# Side-chain edits at the interface of a minibinder and a DinB-like protein

The target was a DinB-like domain-containing protein from Paenibacillaceae, and the sequence used may represent a single domain of it.

Target sequence: MSNSNEEILNIIDTYKNYWVDYSFSDSSWNCSLSEGKATIAEIIGHLLYWDLNLISSAIPAVANNEGIVFPEFDSFNKTAYEYARSVTKDQLLDEFRNTRNDLSQLLLNSLEIIDKPTTTNGVSHCPYTGTPYSLIYIIQEFIDHDAHHKVQMDAIQSR

The starting design was a helical minibinder of 84 residues: MSEEEREIIEKMREIAEKLLKRARKKGNKKGEKLMEEFMKKVENGEDVDEDLIKKLREEFDEGESYILLKFFIRFYEKLRKLRQ

In silico complex, binder last:
Amino acid sequence: MSNSNEEILNIIDTYKNYWVDYSFSDSSWNCSLSEGKATIAEIIGHLLYWDLNLISSAIPAVANNEGIVFPEFDSFNKTAYEYARSVTKDQLLDEFRNTRNDLSQLLLNSLEIIDKPTTTNGVSHCPYTGTPYSLIYIIQEFIDHDAHHKVQMDAIQSR
Amino acid sequence: MSEEEREIIEKMREIAEKLLKRARKKGNKKGEKLMEEFMKKVENGEDVDEDLIKKLREEFDEGESYILLKFFIRFYEKLRKLRQ
Repeated sequence: MSNSNEEILNIIDTYKNYWVDYSFSDSSWNCSLSEGKATIAEIIGHLLYWDLNLISSAIPAVANNEGIVFPEFDSFNKTAYEYARSVTKDQLLDEFRNTRNDLSQLLLNSLEIIDKPTTTNGVSHCPYTGTPYSLIYIIQEFIDHDAHHKVQMDAIQSR
Repeated sequence: MSEEEREIIEKMREIAEKLLKRARKKGNKKGEKLMEEFMKKVENGEDVDEDLIKKLREEFDEGESYILLKFFIRFYEKLRKLRQ
């Protein structure tokens, strides 16, 4: 069942604006829920890296009638965590904000393909839910991922 | 037990085994215990409260573990509706 144009625009808008009003505390920036877990900086870094992957790889693949190839999640995240530790808070947040805006604009310029069936790593349907993959489905999953991390960051910042 | 209920439980069991393997490799004893408790309740037909779900989300919160747990909980929600 496809999304309506109104639903698609609302999904893009939700993702674009998910973090615009979020306050990132200086004192918590390098804190995590517990030892070995990602810090807020690392969480933002990997959100940035996944947005960059959508821009550079996923959307172009669908536009070229190709399947999406996602990198292995744990190793990709580890690289993003390393990047987050190498830059300042202000630099990372500026990059994240600008990238999310660029991604939103690219999605708005890609509406003709956003609901088109595609594959991820050779798979046409989520093996757990049976839902066919599309860019808009992936953005919905990324919103859930943002929501997951908001709960995590709220817990870190309220200690 | 209906065939649909049996199929959902089997999918949950498959995901739980993957999450248990990952927890064991990382030495996450708390995650192991929580997942085992969850599946025992599911297989006994018991309802799982929101506190146990929250604790699982805290233990399986990154990368592939996040993805696996997300789908595990979606199957549980489907099962809970069938049992109502």

The site on the target combined helical residues, including F73, D74, E141, D144, H145, H148 and Q152, with loops bearing K37 and the segment from C126 to T129. The binder approached it with helix 1, the end of helix 3, the following loop and helix 4. All structures described here were modelled, so every effect on binding is a prediction rather than a measurement. Each variant was compared with the baseline, the best design up to that point, and edited positions always belong to the binder.

## Helix 4 and the acidic residues of the target

The first variant combined R22Y in helix 1 with K70R in helix 4, where R22 had formed a salt bridge with target D74 and K70 with target E141. It ranked far worse than the starting design. R70 kept the bridge and lay against D144, but Y22 only grazed D74, and the binder's E59 and E64 lost backbone hydrogen bonds to the target. Removing a positive charge beside D74 was a plausible cause, although the edits were not separated.

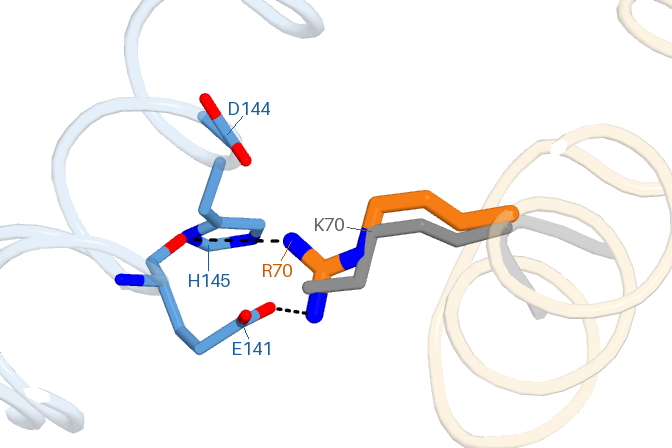
K70R is shown with target E141, D144 and H145, with the old side chain in gray, the new one in orange and target residues in blue. These views use one predicted model apiece and draw its polar contacts as dashes; only those that persist from model to model count as bonds in the text.

K70L and R74K altered neighboring turns of helix 4, where K70 paired with target E141 and R74 with E141 and D144. The predicted loss was large. L70 merely brushed D144, and K74 bridged to D144 alone. Neither position now paired with E141, which probably left that carboxylate poorly compensated.

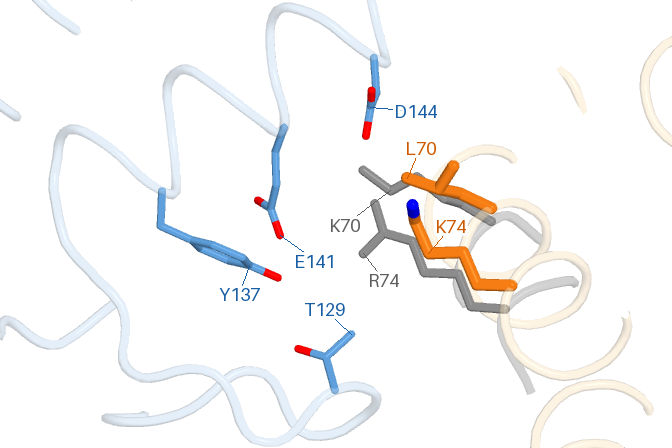
R74K and K70L are shown with target T129, Y137, E141 and D144.

Y66T replaced a helix 4 tyrosine that rested against target H145 and H148 and hydrogen-bonded to the H145 backbone. By the model, this variant was less likely to bind. T66 reached only H148, and binder R74 lost its bridge to E141. Some new packing appeared elsewhere, but a short threonine apparently could not replace a ring long enough to span the histidines.

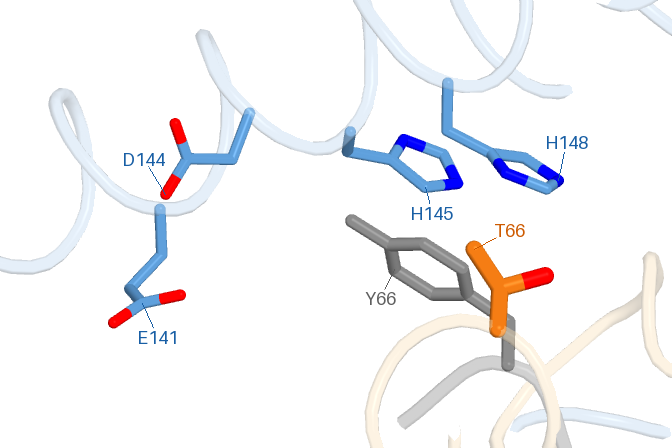
Y66T is shown with target E141, D144, H145 and H148.

## The loop around target Y128

Binder F71, in helix 4, lay against target C126, Y128 and T129. The edit F71H was computed to be favorable and became part of the baseline. H71 retained only the contact with Y128, so the amount of contact did not explain the gain. A smaller, more polar ring may have suited this partly polar loop better.

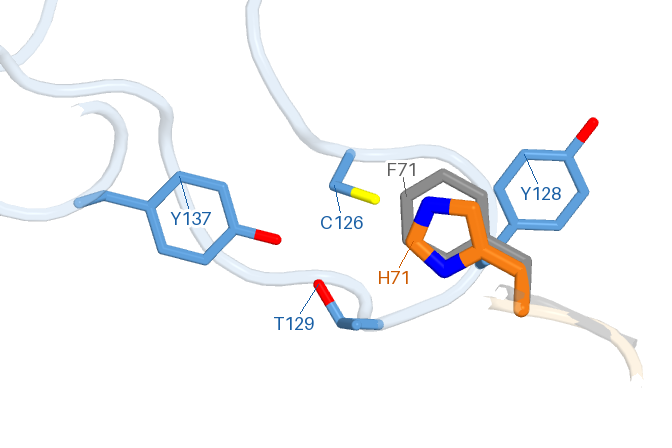
F71H is shown with target C126, Y128, T129 and Y137.

L68F enlarged a helix 4 residue that had only skimmed target Y128. The ranking was essentially unchanged, and leucine was kept. F68 did settle against Y128, while binder E64 exchanged its backbone hydrogen bond to D74 for contact with F73. Further packing on a tyrosine already met by several binder residues seemed to add little.

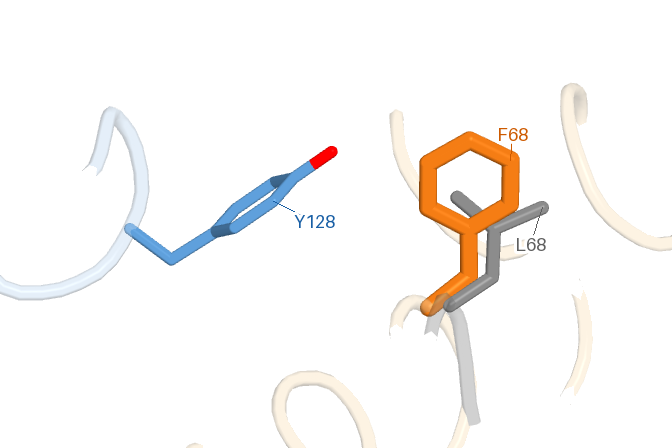
L68F is shown with target Y128.

## Contacts from helix 3 to helix 4

E59W and R74Y were introduced together. E59, in helix 3, had made a backbone hydrogen bond with target K37, and R74 had bridged to target E141 and D144. The pair was computed to be about neutral and was not retained. W59 leaned on K37 and Y74 on T129, while binder K26 gained a salt bridge to D74 and binder E58 a backbone hydrogen bond to K37. These contacts may have offset the losses; in this combination, at least, R74 was replaceable.

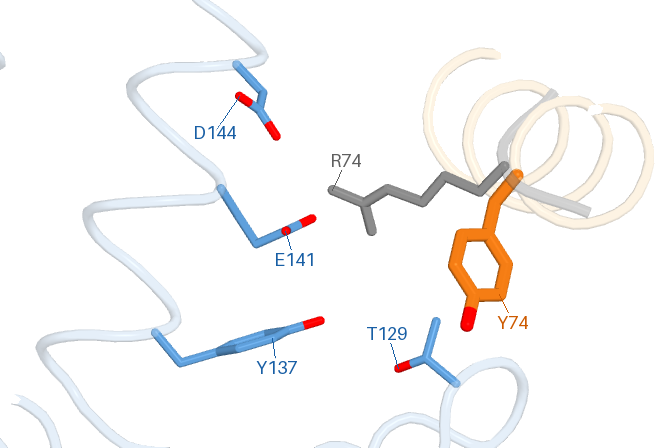
R74Y is shown with target T129, Y137, E141 and D144.

Another variant paired E59P with L68R, changing the residue hydrogen-bonded to target K37 and the leucine at the edge of target Y128. It was much less likely to bind, by the model. P59 had no consistent partner, and R68 remained peripheral. Binder E58 took up bonding to K37, but D61 no longer lay against that lysine. Proline may have distorted the end of helix 3, though the arginine could also have contributed.

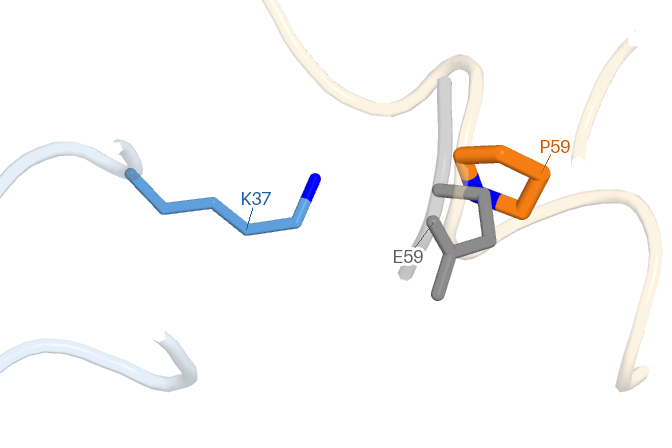
E59P is shown with target K37.

E62V and I67V placed valines in the binder's loop and in helix 4. In the baseline, E62 hydrogen-bonded to target Y81 and I67 rested on target F73. The result was a predicted gain, and both edits were carried forward. V62 made only glancing contact with Y81 and H149, as did V67 with F73, so the contacts offered no clear explanation. Avoiding the partial burial of a glutamate was one possibility, but neither edit was examined alone.

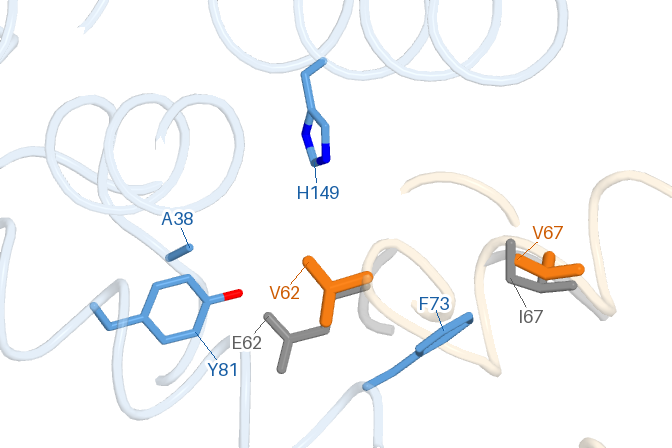
E62V and I67V are shown with target A38, F73, Y81 and H149.

E58M changed a helix 3 glutamate that lay against target L33. The variant ranked level with the baseline and was set aside. M58 extended the contact to Q152, but although methionine is a natural partner for leucine, the extra packing was evidently insufficient by itself.

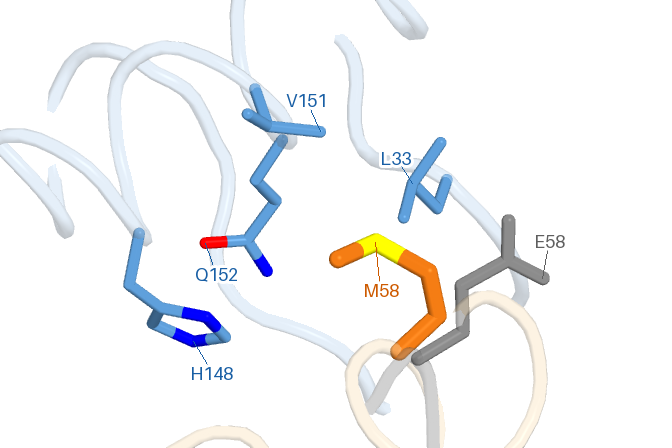
E58M is shown with target L33, H148, V151 and Q152.

## The surfaces around target D74, Y128 and H148

Binder K26, in helix 1, formed a salt bridge with target D74 in the baseline. K26R brought neither a predicted gain nor a loss, and lysine stayed. R26 had no persistent target contact, suggesting that this bridge was of minor value, perhaps because binder R22 also served D74.

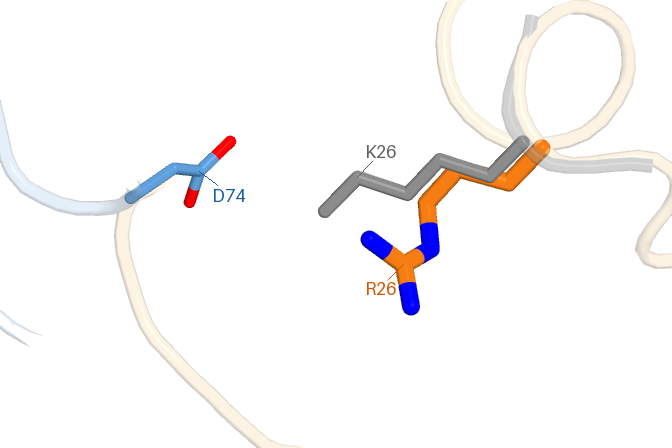
K26R is shown with target D74.

H71R and F75L replaced helix 4 rings that both rested against target Y128. Together they were computed to be strongly unfavorable. R71 and L75 still touched Y128, and binder K70 even gained a bridge to D144, so lost contacts did not account for the result. Flat rings may have fitted the tyrosine better, or the arginine may have been difficult to accommodate.

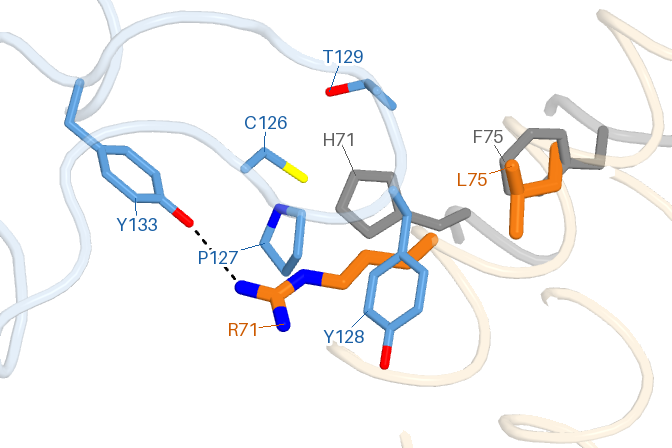
H71R and F75L are shown with target C126, P127, Y128, T129 and Y133.

E58M was then combined with L69R. E58 lay against target L33, whereas L69, in helix 4, had no regular partner on the target. This variant ranked better and became the baseline. M58 again met L33 and Q152, and R69 formed a hydrogen bond to H148. Since E58M alone had been neutral, the gain probably came from the long, polar arginine reaching the histidine, either independently or in concert with the methionine.

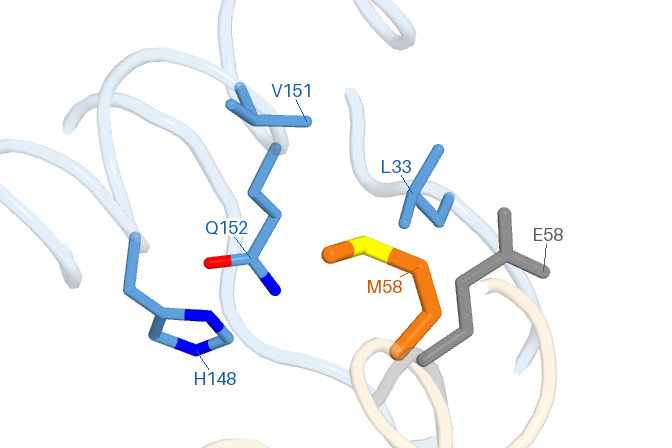
E58M is shown with target L33, H148, V151 and Q152.

## The binder loop beside target K37 and Q152

K26F was paired with D61P. K26 bridged to target D74, while D61, in the loop, lay against target K37, formed a salt bridge with it, and hydrogen-bonded to Q152 and, through a backbone contact, to H148. A large predicted loss followed. F26 scarcely reached D74, and P61 kept only the bond to H148. Because the bridge from position 26 had been dispensable earlier, loss of the aspartate was the likelier cause, although a phenylalanine at 26 could have carried its own cost.

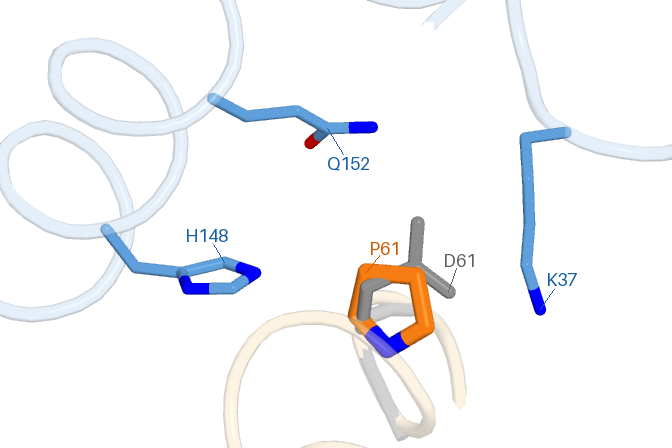
D61P is shown with target K37, H148 and Q152.

D61E lengthened the same aspartate, and the accompanying K70Q removed the charge that paired with target E141. The model made this variant less likely to bind. E61 preserved the contacts with K37 and H148 but not Q152, and Q70 only brushed D144. The longer acid may have been misplaced for Q152, and a neutral amide could not form the salt bridge; either could have explained the loss.

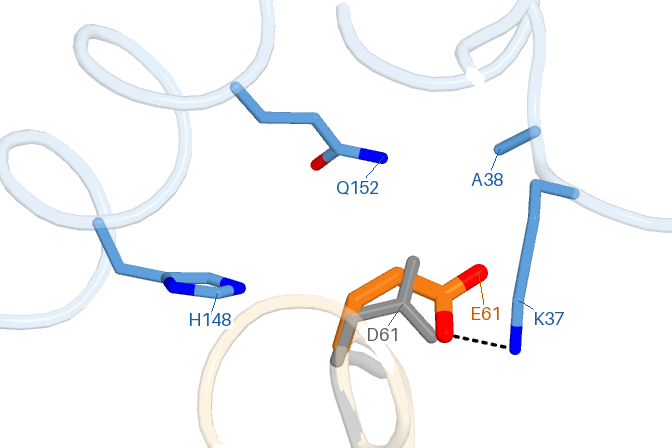
D61E is shown with target K37, A38, H148 and Q152.

## The ends of helices 3 and 4

F75E put an acid in place of the helix 4 ring that leaned on target Y128. The ranking hardly moved, and phenylalanine was retained. E75 was left with marginal contact to Y128, implying that this ring contributed little. In hindsight, that made H71R the more probable source of the loss seen with H71R and F75L.

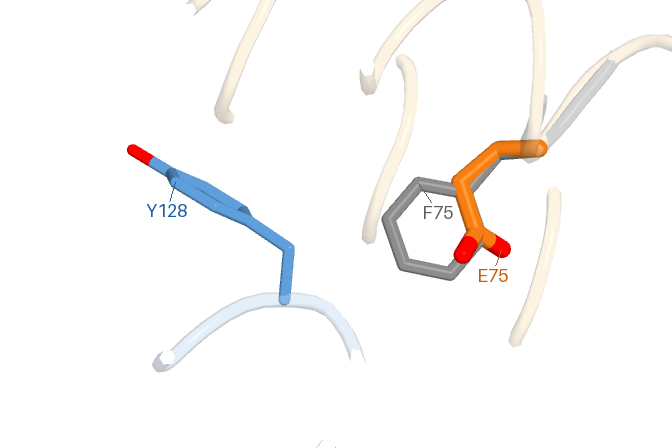
F75E is shown with target Y128.

R57F and E59Y introduced aromatic residues into helix 3. R57 had lightly touched target H148, and E59 now had a salt bridge as well as a backbone hydrogen bond to target K37. The variant ranked far worse. The model could not place the binder reliably, so no new contacts could be assigned. Tryptophan had been tolerated at 59 in another combination, which argued against ring size at that position as the sole cause.

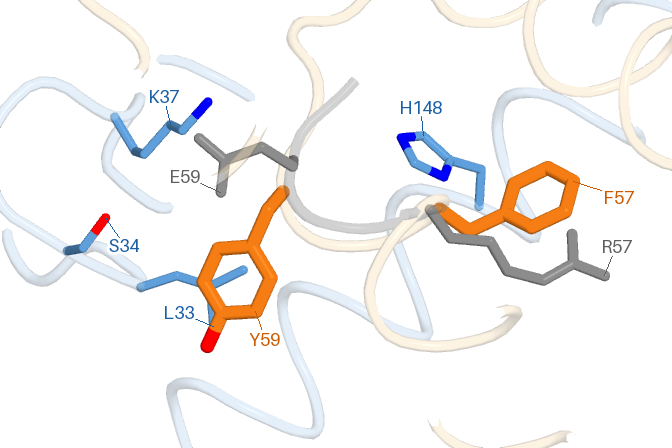
E59Y and R57F are shown with target L33, S34, K37 and H148.

H71Y and R74Q changed the histidine against target Y128 and the arginine bridging target E141 and D144. This combination was computed to be unfavorable. Y71 spread across C126, Y128 and T129 and hydrogen-bonded to E141, whereas Q74 only skimmed T129. The loss was consistent with the earlier preference for histidine over a larger ring, but removal of the arginine's charge may also have mattered.

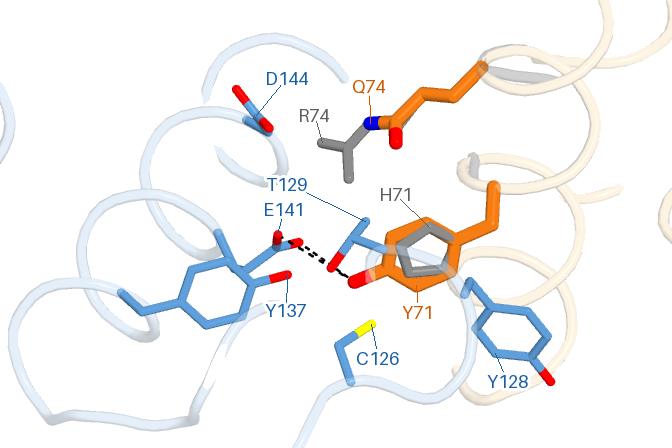
H71Y and R74Q are shown with target C126, Y128, T129, Y137, E141 and D144.

## What the target asked of a binder

The best design carried E58M, E62V, I67V, L69R and F71H. It ranked far better than the starting design, and its interface was predicted with confidence.

Final sequence: MSEEEREIIEKMREIAEKLLKRARKKGNKKGEKLMEEFMKKVENGEDVDEDLIKKLRMEFDVGESYVLRKHFIRFYEKLRKLRQ

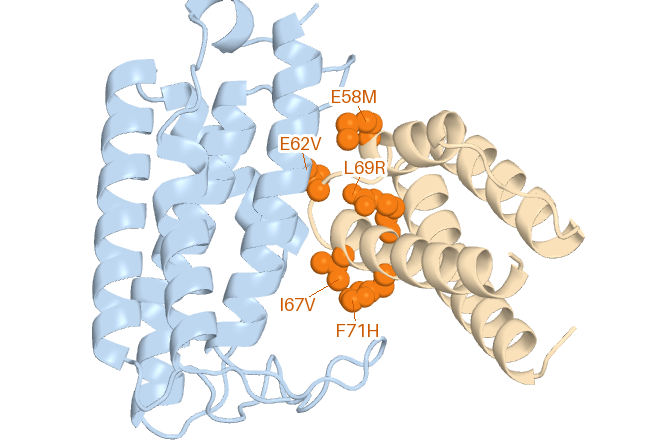
The whole final complex is shown with the target in pale blue, the binder in pale orange and the side chains that differ from the start as orange spheres.

The predictions favored an interface carried by helix 4 and the loop before it. On the binder, they favored tyrosine at 66 across target H145 and H148, arginine at 69 to hydrogen-bond to H148, and a compact histidine at 71 against target Y128. The preferred charges complemented those of the target: aspartate at 61 for K37 and Q152, lysine at 70 for E141, and arginine at 22 for D74. Support for these charges came only from paired edits, and the R74 bridges to E141 and D144 proved replaceable in one combination. Valines at 62 and 67 were favored as a pair, and methionine at 58 only alongside R69.

The predictions argued against shortening Y66 and, less directly, against proline at 59 or 61, arginine at 71, aromatic residues at both 57 and 59, and leaving target E141 without a positive partner. Positions 26, 68 and 75 each accepted a substitution with little computed effect, and additional packing alone was a poor guide to predicted binding.